Mutating a minibinder against a YdhG-like domain

A leucine on one of the target's helices offers a hydrophobic foothold, with a phenylalanine nearby and lysine, histidine and other polar side chains around it. The target is a YdhG-like domain-containing protein from Amylibacter, and the binder is a 66-residue minibinder. All structures and binding effects described here are computed predictions, not bench measurements.

Target sequence: MKYPFSDPQIEQIFADFPSDSRLHLIELRQLIFSTGATLSHVSKIDECLRWGQPSYVSPIGTALRLGVPKSGGFGIFAHCQSNVISNFAQTFGTDFRFDGNRGVLFETREDIQPDKLCLLIKHALTYKLNRN

Starting binder: SREEYAAALKKLKQILHYARIILNILLNSGSENEEVRRRLIEFFKRAIRKQKKKVEEAKKKVEEEQ

This is the structural model for those sequences.
Amino acid sequence: MKYPFSDPQIEQIFADFPSDSRLHLIELRQLIFSTGATLSHVSKIDECLRWGQPSYVSPIGTALRLGVPKSGGFGIFAHCQSNVISNFAQTFGTDFRFDGNRGVLFETREDIQPDKLCLLIKHALTYKLNRN
Amino acid sequence: SREEYAAALKKLKQILHYARIILNILLNSGSENEEVRRRLIEFFKRAIRKQKKKVEEAKKKVEEEQ
Repeated sequence: MKYPFSDPQIEQIFADFPSDSRLHLIELRQLIFSTGATLSHVSKIDECLRWGQPSYVSPIGTALRLGVPKSGGFGIFAHCQSNVISNFAQTFGTDFRFDGNRGVLFETREDIQPDKLCLLIKHALTYKLNRN
Repeated sequence: SREEYAAALKKLKQILHYARIILNILLNSGSENEEVRRRLIEFFKRAIRKQKKKVEEAKKKVEEEQ
């Protein structure tokens, strides 16, 4: 695994995800870290728990969370006070499904669309640099 | 009404601001697929040019309402 878990509790949370969603959530985790690696201003991504969910934040960003929404499937969520989801939806709203301004929802691996989704991730990881 | 025009202007400015943020990120970051990155850069450059025109027209509408 290219980005090994350092926290056994978070590793166990990923292991405990439903089998239909587990590999896709690991793939989203991979995308968060690989996207961060393309950003020269992002020195690290902290992986921790928030509200029982794996959370990802850089020193200059706002948090992203991964999890299984109540509707099923899998999702990526942003801090409720940020404009990350709403701005992404304004540009890519017909390409993805959304949980209001909280998150992007997926059913299948093909729904991830990494070329577009990485823009959401880049925005979140550098959020403080773009103050507005 | 003037208030309706002002709200529309604020929304158009927000769209322009986001497009500028993403373009700056694209210009200053790497990518695993450079062709896709270049297409997105061109997409957002065009989107910014078009959105600037919309903002300017909306500013005129607000000014015409005093």

That leucine is L119, and the binder covers it with I22 and L26 from its first helix and L40 and F44 from its second. Below, mutated residues belong to the binder and their partners to the target. Each variant is built on and compared with the reference, the best design so far, initially the starting binder.

We begin with I15Y+A19L+I25F in the first helix, where I15 rests on Q90, A19 has no regular partner and I25 lies against K122. The variant ranks far lower. The model cannot place it reliably, so no contacts explain the loss.

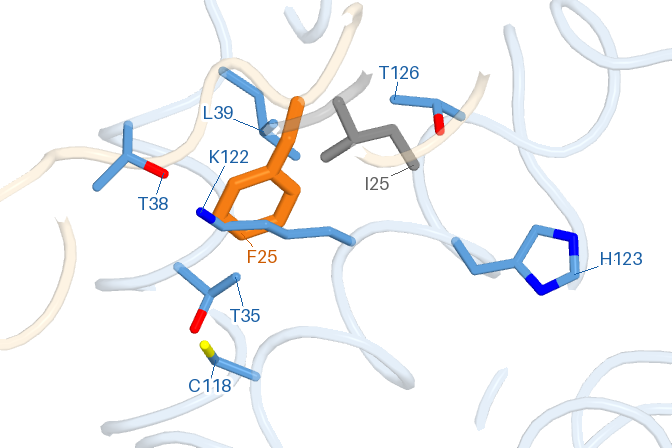
I25F overlaid on the reference pose near K122 and T126, with the old side chain gray, the new one orange and target residues blue. Dashes in these pictures mark polar contacts in a single prediction; the discussion ignores those that don't recur across predictions.

K11Y+Y18Q+I25S replaces a lysine hydrogen-bonded to Q90, a tyrosine lying on N87 and H123, and the isoleucine against K122. By the model, binding is much less likely. No dependable pose emerges; trading two large side chains for smaller polar ones may bury too little surface.

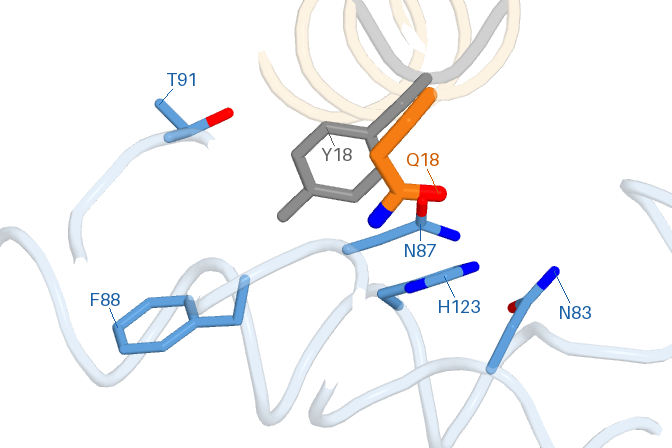
Y18Q overlaid on the reference pose, near target N87 and H123.

In I21T+N28Q+S29L, I21 originally touches N130, N28 grazes S40, and loop residue S29 meets L39 and hydrogen-bonds to K122. This is expected to be a much weaker binder. Its placement is uncertain, leaving the cause open.

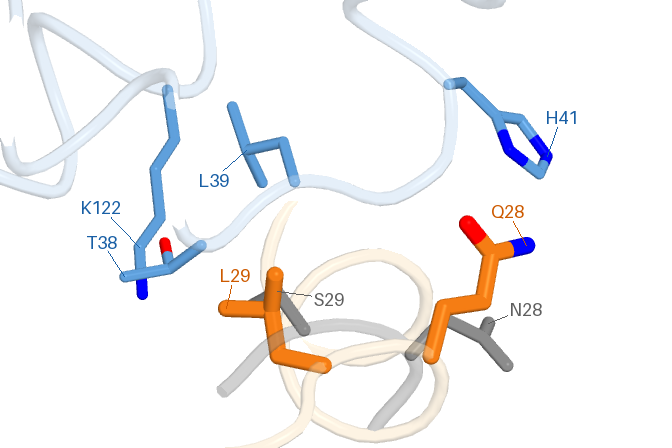
S29L and N28Q beside target T38, L39 and K122.

I21A+L40I shortens the side chain on N130 and reshapes the one on L119. The modelled interface deteriorates sharply. Both positions keep their partners, but binder L26 leaves L119 and the loop's hydrogen bonds rearrange. New contacts with target Q90, S40 and T38 apparently do not compensate.

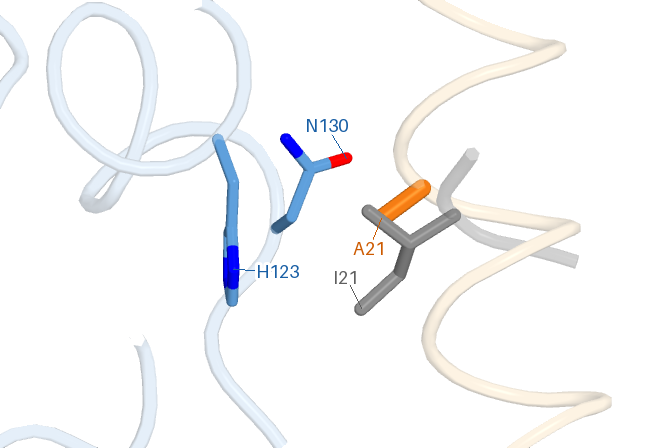
I21A beside target H123 and N130.

I15Y+I21V enlarges the residue on Q90 and trims the one on N130. It ranks higher and becomes the reference. Y15 keeps Q90 and hydrogen-bonds to T91, while V21 still reaches N130. Binder H17 gains a hydrogen bond to the N130 backbone and I22 picks up H123, though G30 loses its backbone bond to T38. Tyrosine plausibly suits this polar edge by offering both a ring and a hydroxyl, but neither mutation is isolated, and I15Y did not rescue the first variant.

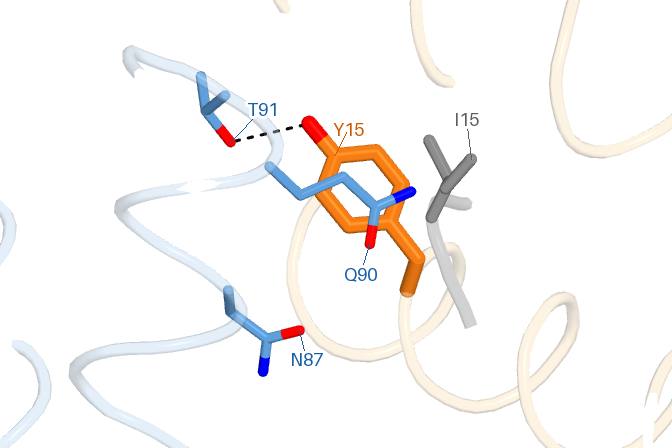
I15Y beside target N87, Q90 and T91.

On that background, I25F+S31E+E32M changes the isoleucine on K122 and two loop residues without stable partners. The model finds it far less likely to bind. With no trustworthy pose, ring and loop effects cannot be separated.

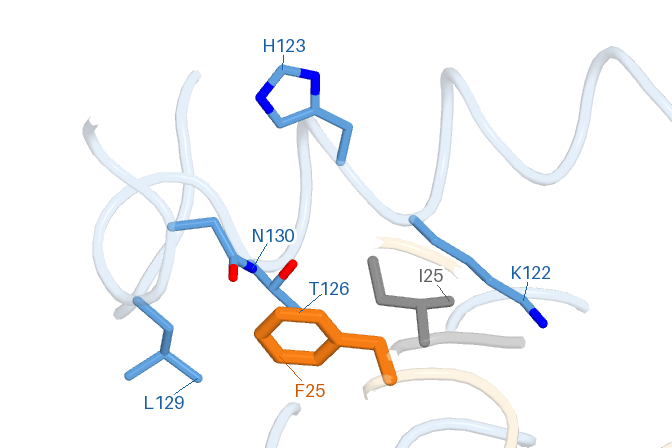
I25F near target K122, H123 and T126.

K13E+I25F+S31E again replaces the K122 contact, and puts glutamates at two positions that do not normally touch the target. It ranks far lower. The binder shifts, F25 lands on N130, I22 leaves H123 and S29 loses its hydrogen bond to K122. The added bulk or altered charge may favor this different seating.

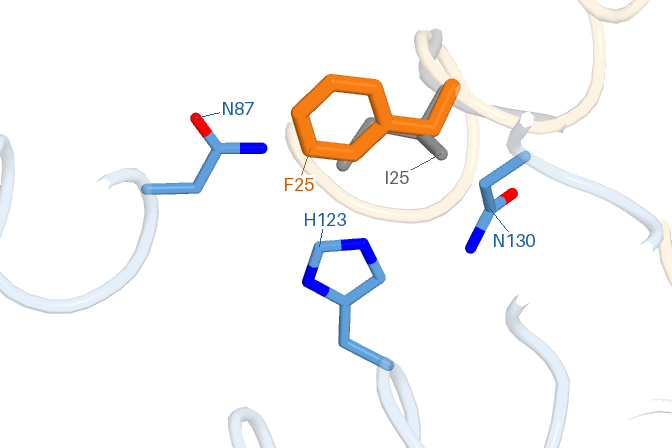
I25F with the reference binder overlaid on the new pose, near target H123 and N130.

Q14R+V21I+F43L alters the unengaged Q14, restores isoleucine against N130 and removes a second-helix ring from T91. A much weaker binder is predicted, with no reliable placement. Lost aromatic packing could contribute.

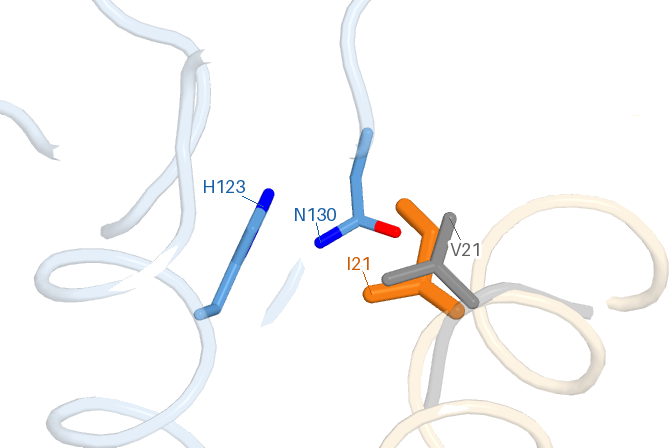
V21I beside target H123 and N130.

A19L+I25F enlarges an alanine without a steady partner and the isoleucine on K122. The modelled interface deteriorates badly. The pose is unresolved, as it was when this pair accompanied I15Y, so the combined bulk may be hard to accommodate.

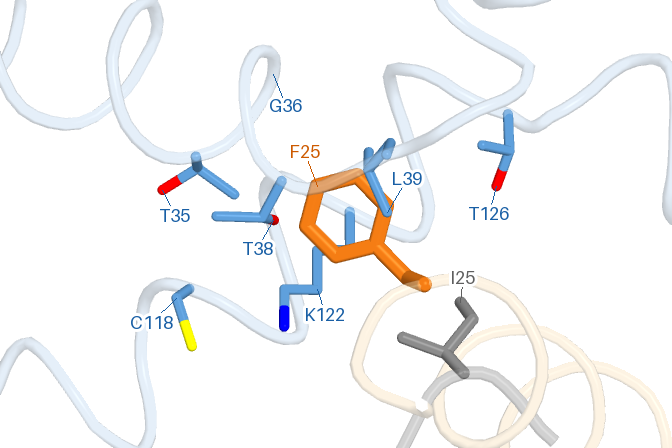
I25F overlaid on the reference pose, near target L39, K122 and T126.

I22M+I25F+S31E changes the isoleucine on L119 and H123, its neighbor on K122 and the free loop serine. This variant ranks higher, and all three mutations enter the reference. M22 keeps both partners, and F25 now spans L39, K122 and T126. E31 makes no lasting contact, and S29 gives up its hydrogen bond to K122. Since I25F+S31E fared poorly in other company, flexible, unbranched methionine may be what lets the ring settle, though those variants carried other mutations too.

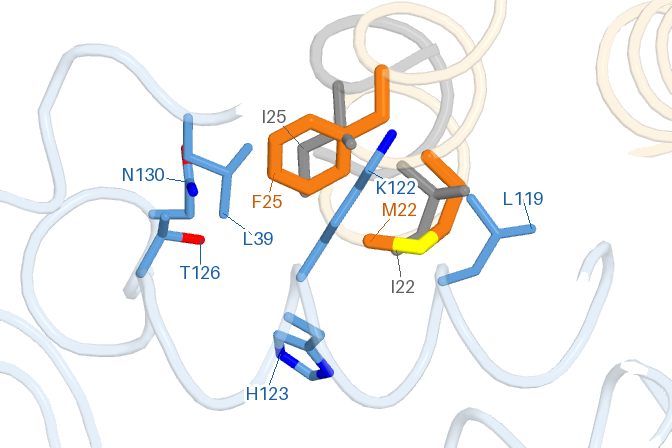
I25F and I22M among target L39, L119, K122, H123 and T126.

Next comes K13R+E32V+V36I. K13 only brushes N132, while E32 skims D115 and V36, in the second helix, rests against it. Predicted binding is much weaker. No pose is convincing, and these modest contacts do not explain so large a drop.

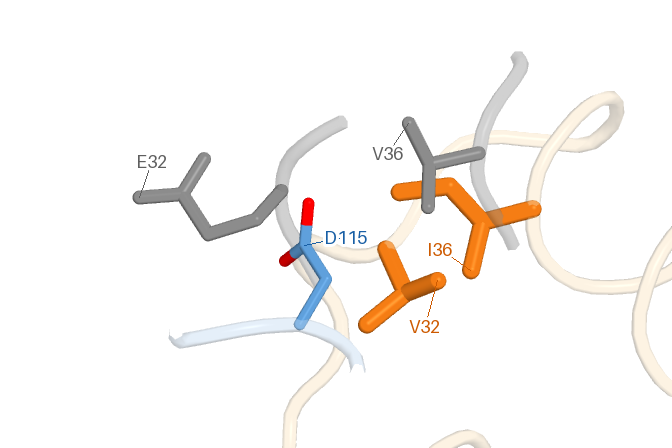
V36I and E32V overlaid on the reference pose, beside target D115.

Y18F+L26N removes the hydroxyl from the ring on N87 and H123 and puts an amide in place of a leucine on L119. It ranks far below the reference and cannot be placed with confidence. Asparagine is probably a poor partner for L119, although the missing hydroxyl may also matter.

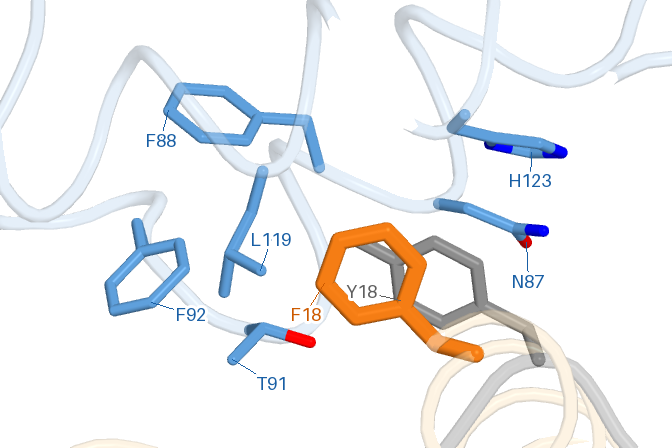
Y18F among target N87, F88, T91 and H123.

Y15Q+H17T+M22I replaces the tyrosine on Q90 and T91, the histidine on N130 and N132, and the methionine on L119 and H123. Binding becomes far less likely in the model, and the pose is uncertain. Hydrogen bonds may be lost, or isoleucine may sit poorly beside binder F25.

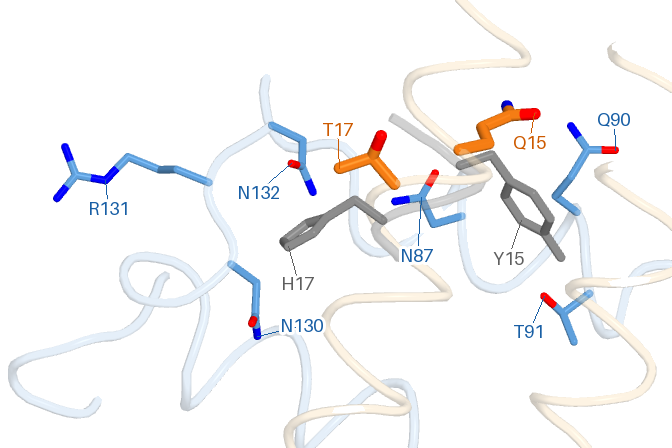
H17T and Y15Q near target Q90, T91, N130 and N132.

Y15L+Y18T+L40Y removes the rings facing Q90, T91, N87 and H123, and adds one at L40, which now touches F92. The modelled interface deteriorates severely, leaving no credible pose. Lost packing on the first helix and crowding on the second are both plausible.

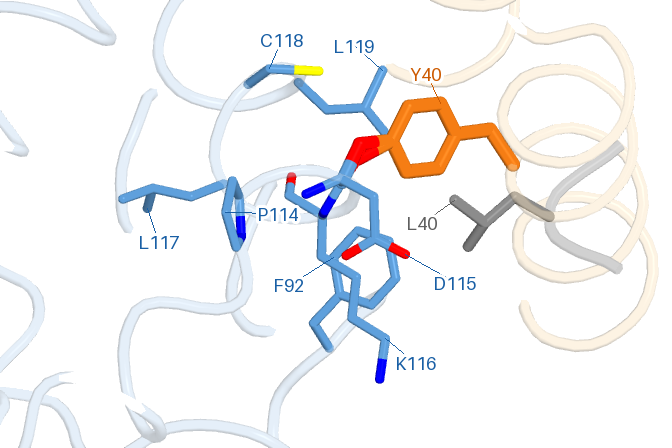
L40Y near target F92, D115, K116 and L119.

Y15S+Y18L+E32Q shrinks the same tyrosines and neutralizes the glutamate grazing D115. The result ranks much lower. S15 loses steady contact and binder F25 slips off T126, although L18 retains N87 and H123 and Q32 lies against D115, hydrogen-bonding to its backbone. That gain seems too small to replace what the rings provide.

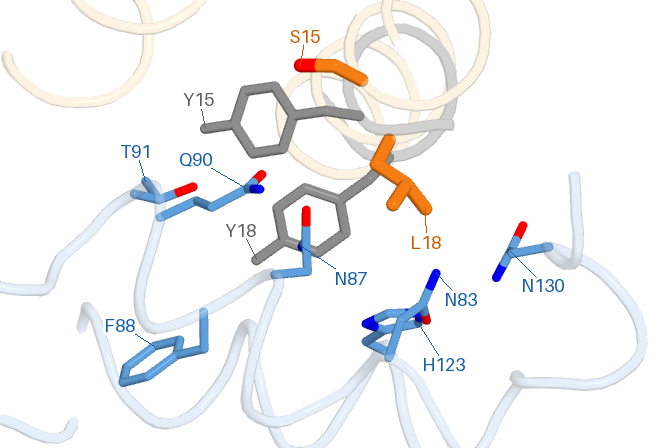
Y18L and Y15S near target N87, Q90, T91 and H123.

Y18Q+F25L replaces the ring on N87 and H123 and the ring across L39, K122 and T126. It is expected to bind far more weakly. The model offers no firm pose; smaller side chains may leave both patches underfilled.

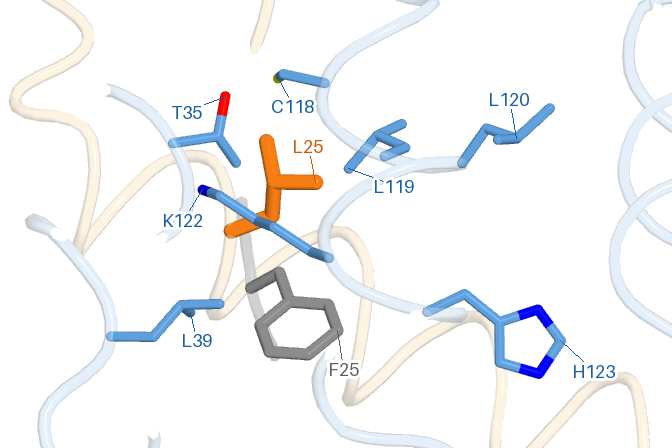
F25L overlaid on the reference pose, near target L39, L119 and K122.

The best design overall carries I15Y+I21V+I22M+I25F+S31E. It ranks far higher than the start, and its interface is predicted with confidence.

Final binder: SREEYAAALKKLKQYLHYARVMLNFLLNSGEENEEVRRRLIEFFKRAIRKQKKKVEEAKKKVEEEQ

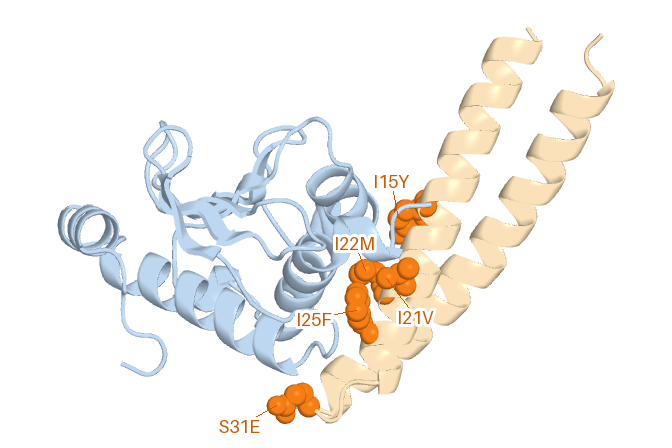
The final complex, with the target pale blue, the binder pale orange and side chains that differ from the start as orange spheres.

The predictions favor a hydrophobic center with hydrogen-bonding rings at its edge. Binder M22, L26 and F44 cover target L119, while L40, F43 and F44 extend the packing over the T91 and F92 patch and V36 meets D115. Along the polar edge, the preferred residues are Y15 on Q90 and T91, H17 on N130 and N132, Y18 on N87 and H123, and a compact hydrophobic V21 on N130. F25 bridges L39, K122 and T126, but is favored only alongside M22 in these variants.

The model disfavors variants that strip the tyrosines, put a polar residue against L119 or gain loop contacts at the expense of helix packing. Every variant replacing Y18 ranks far lower. Because mutations always come in groups here, these preferences are best treated as properties of combinations.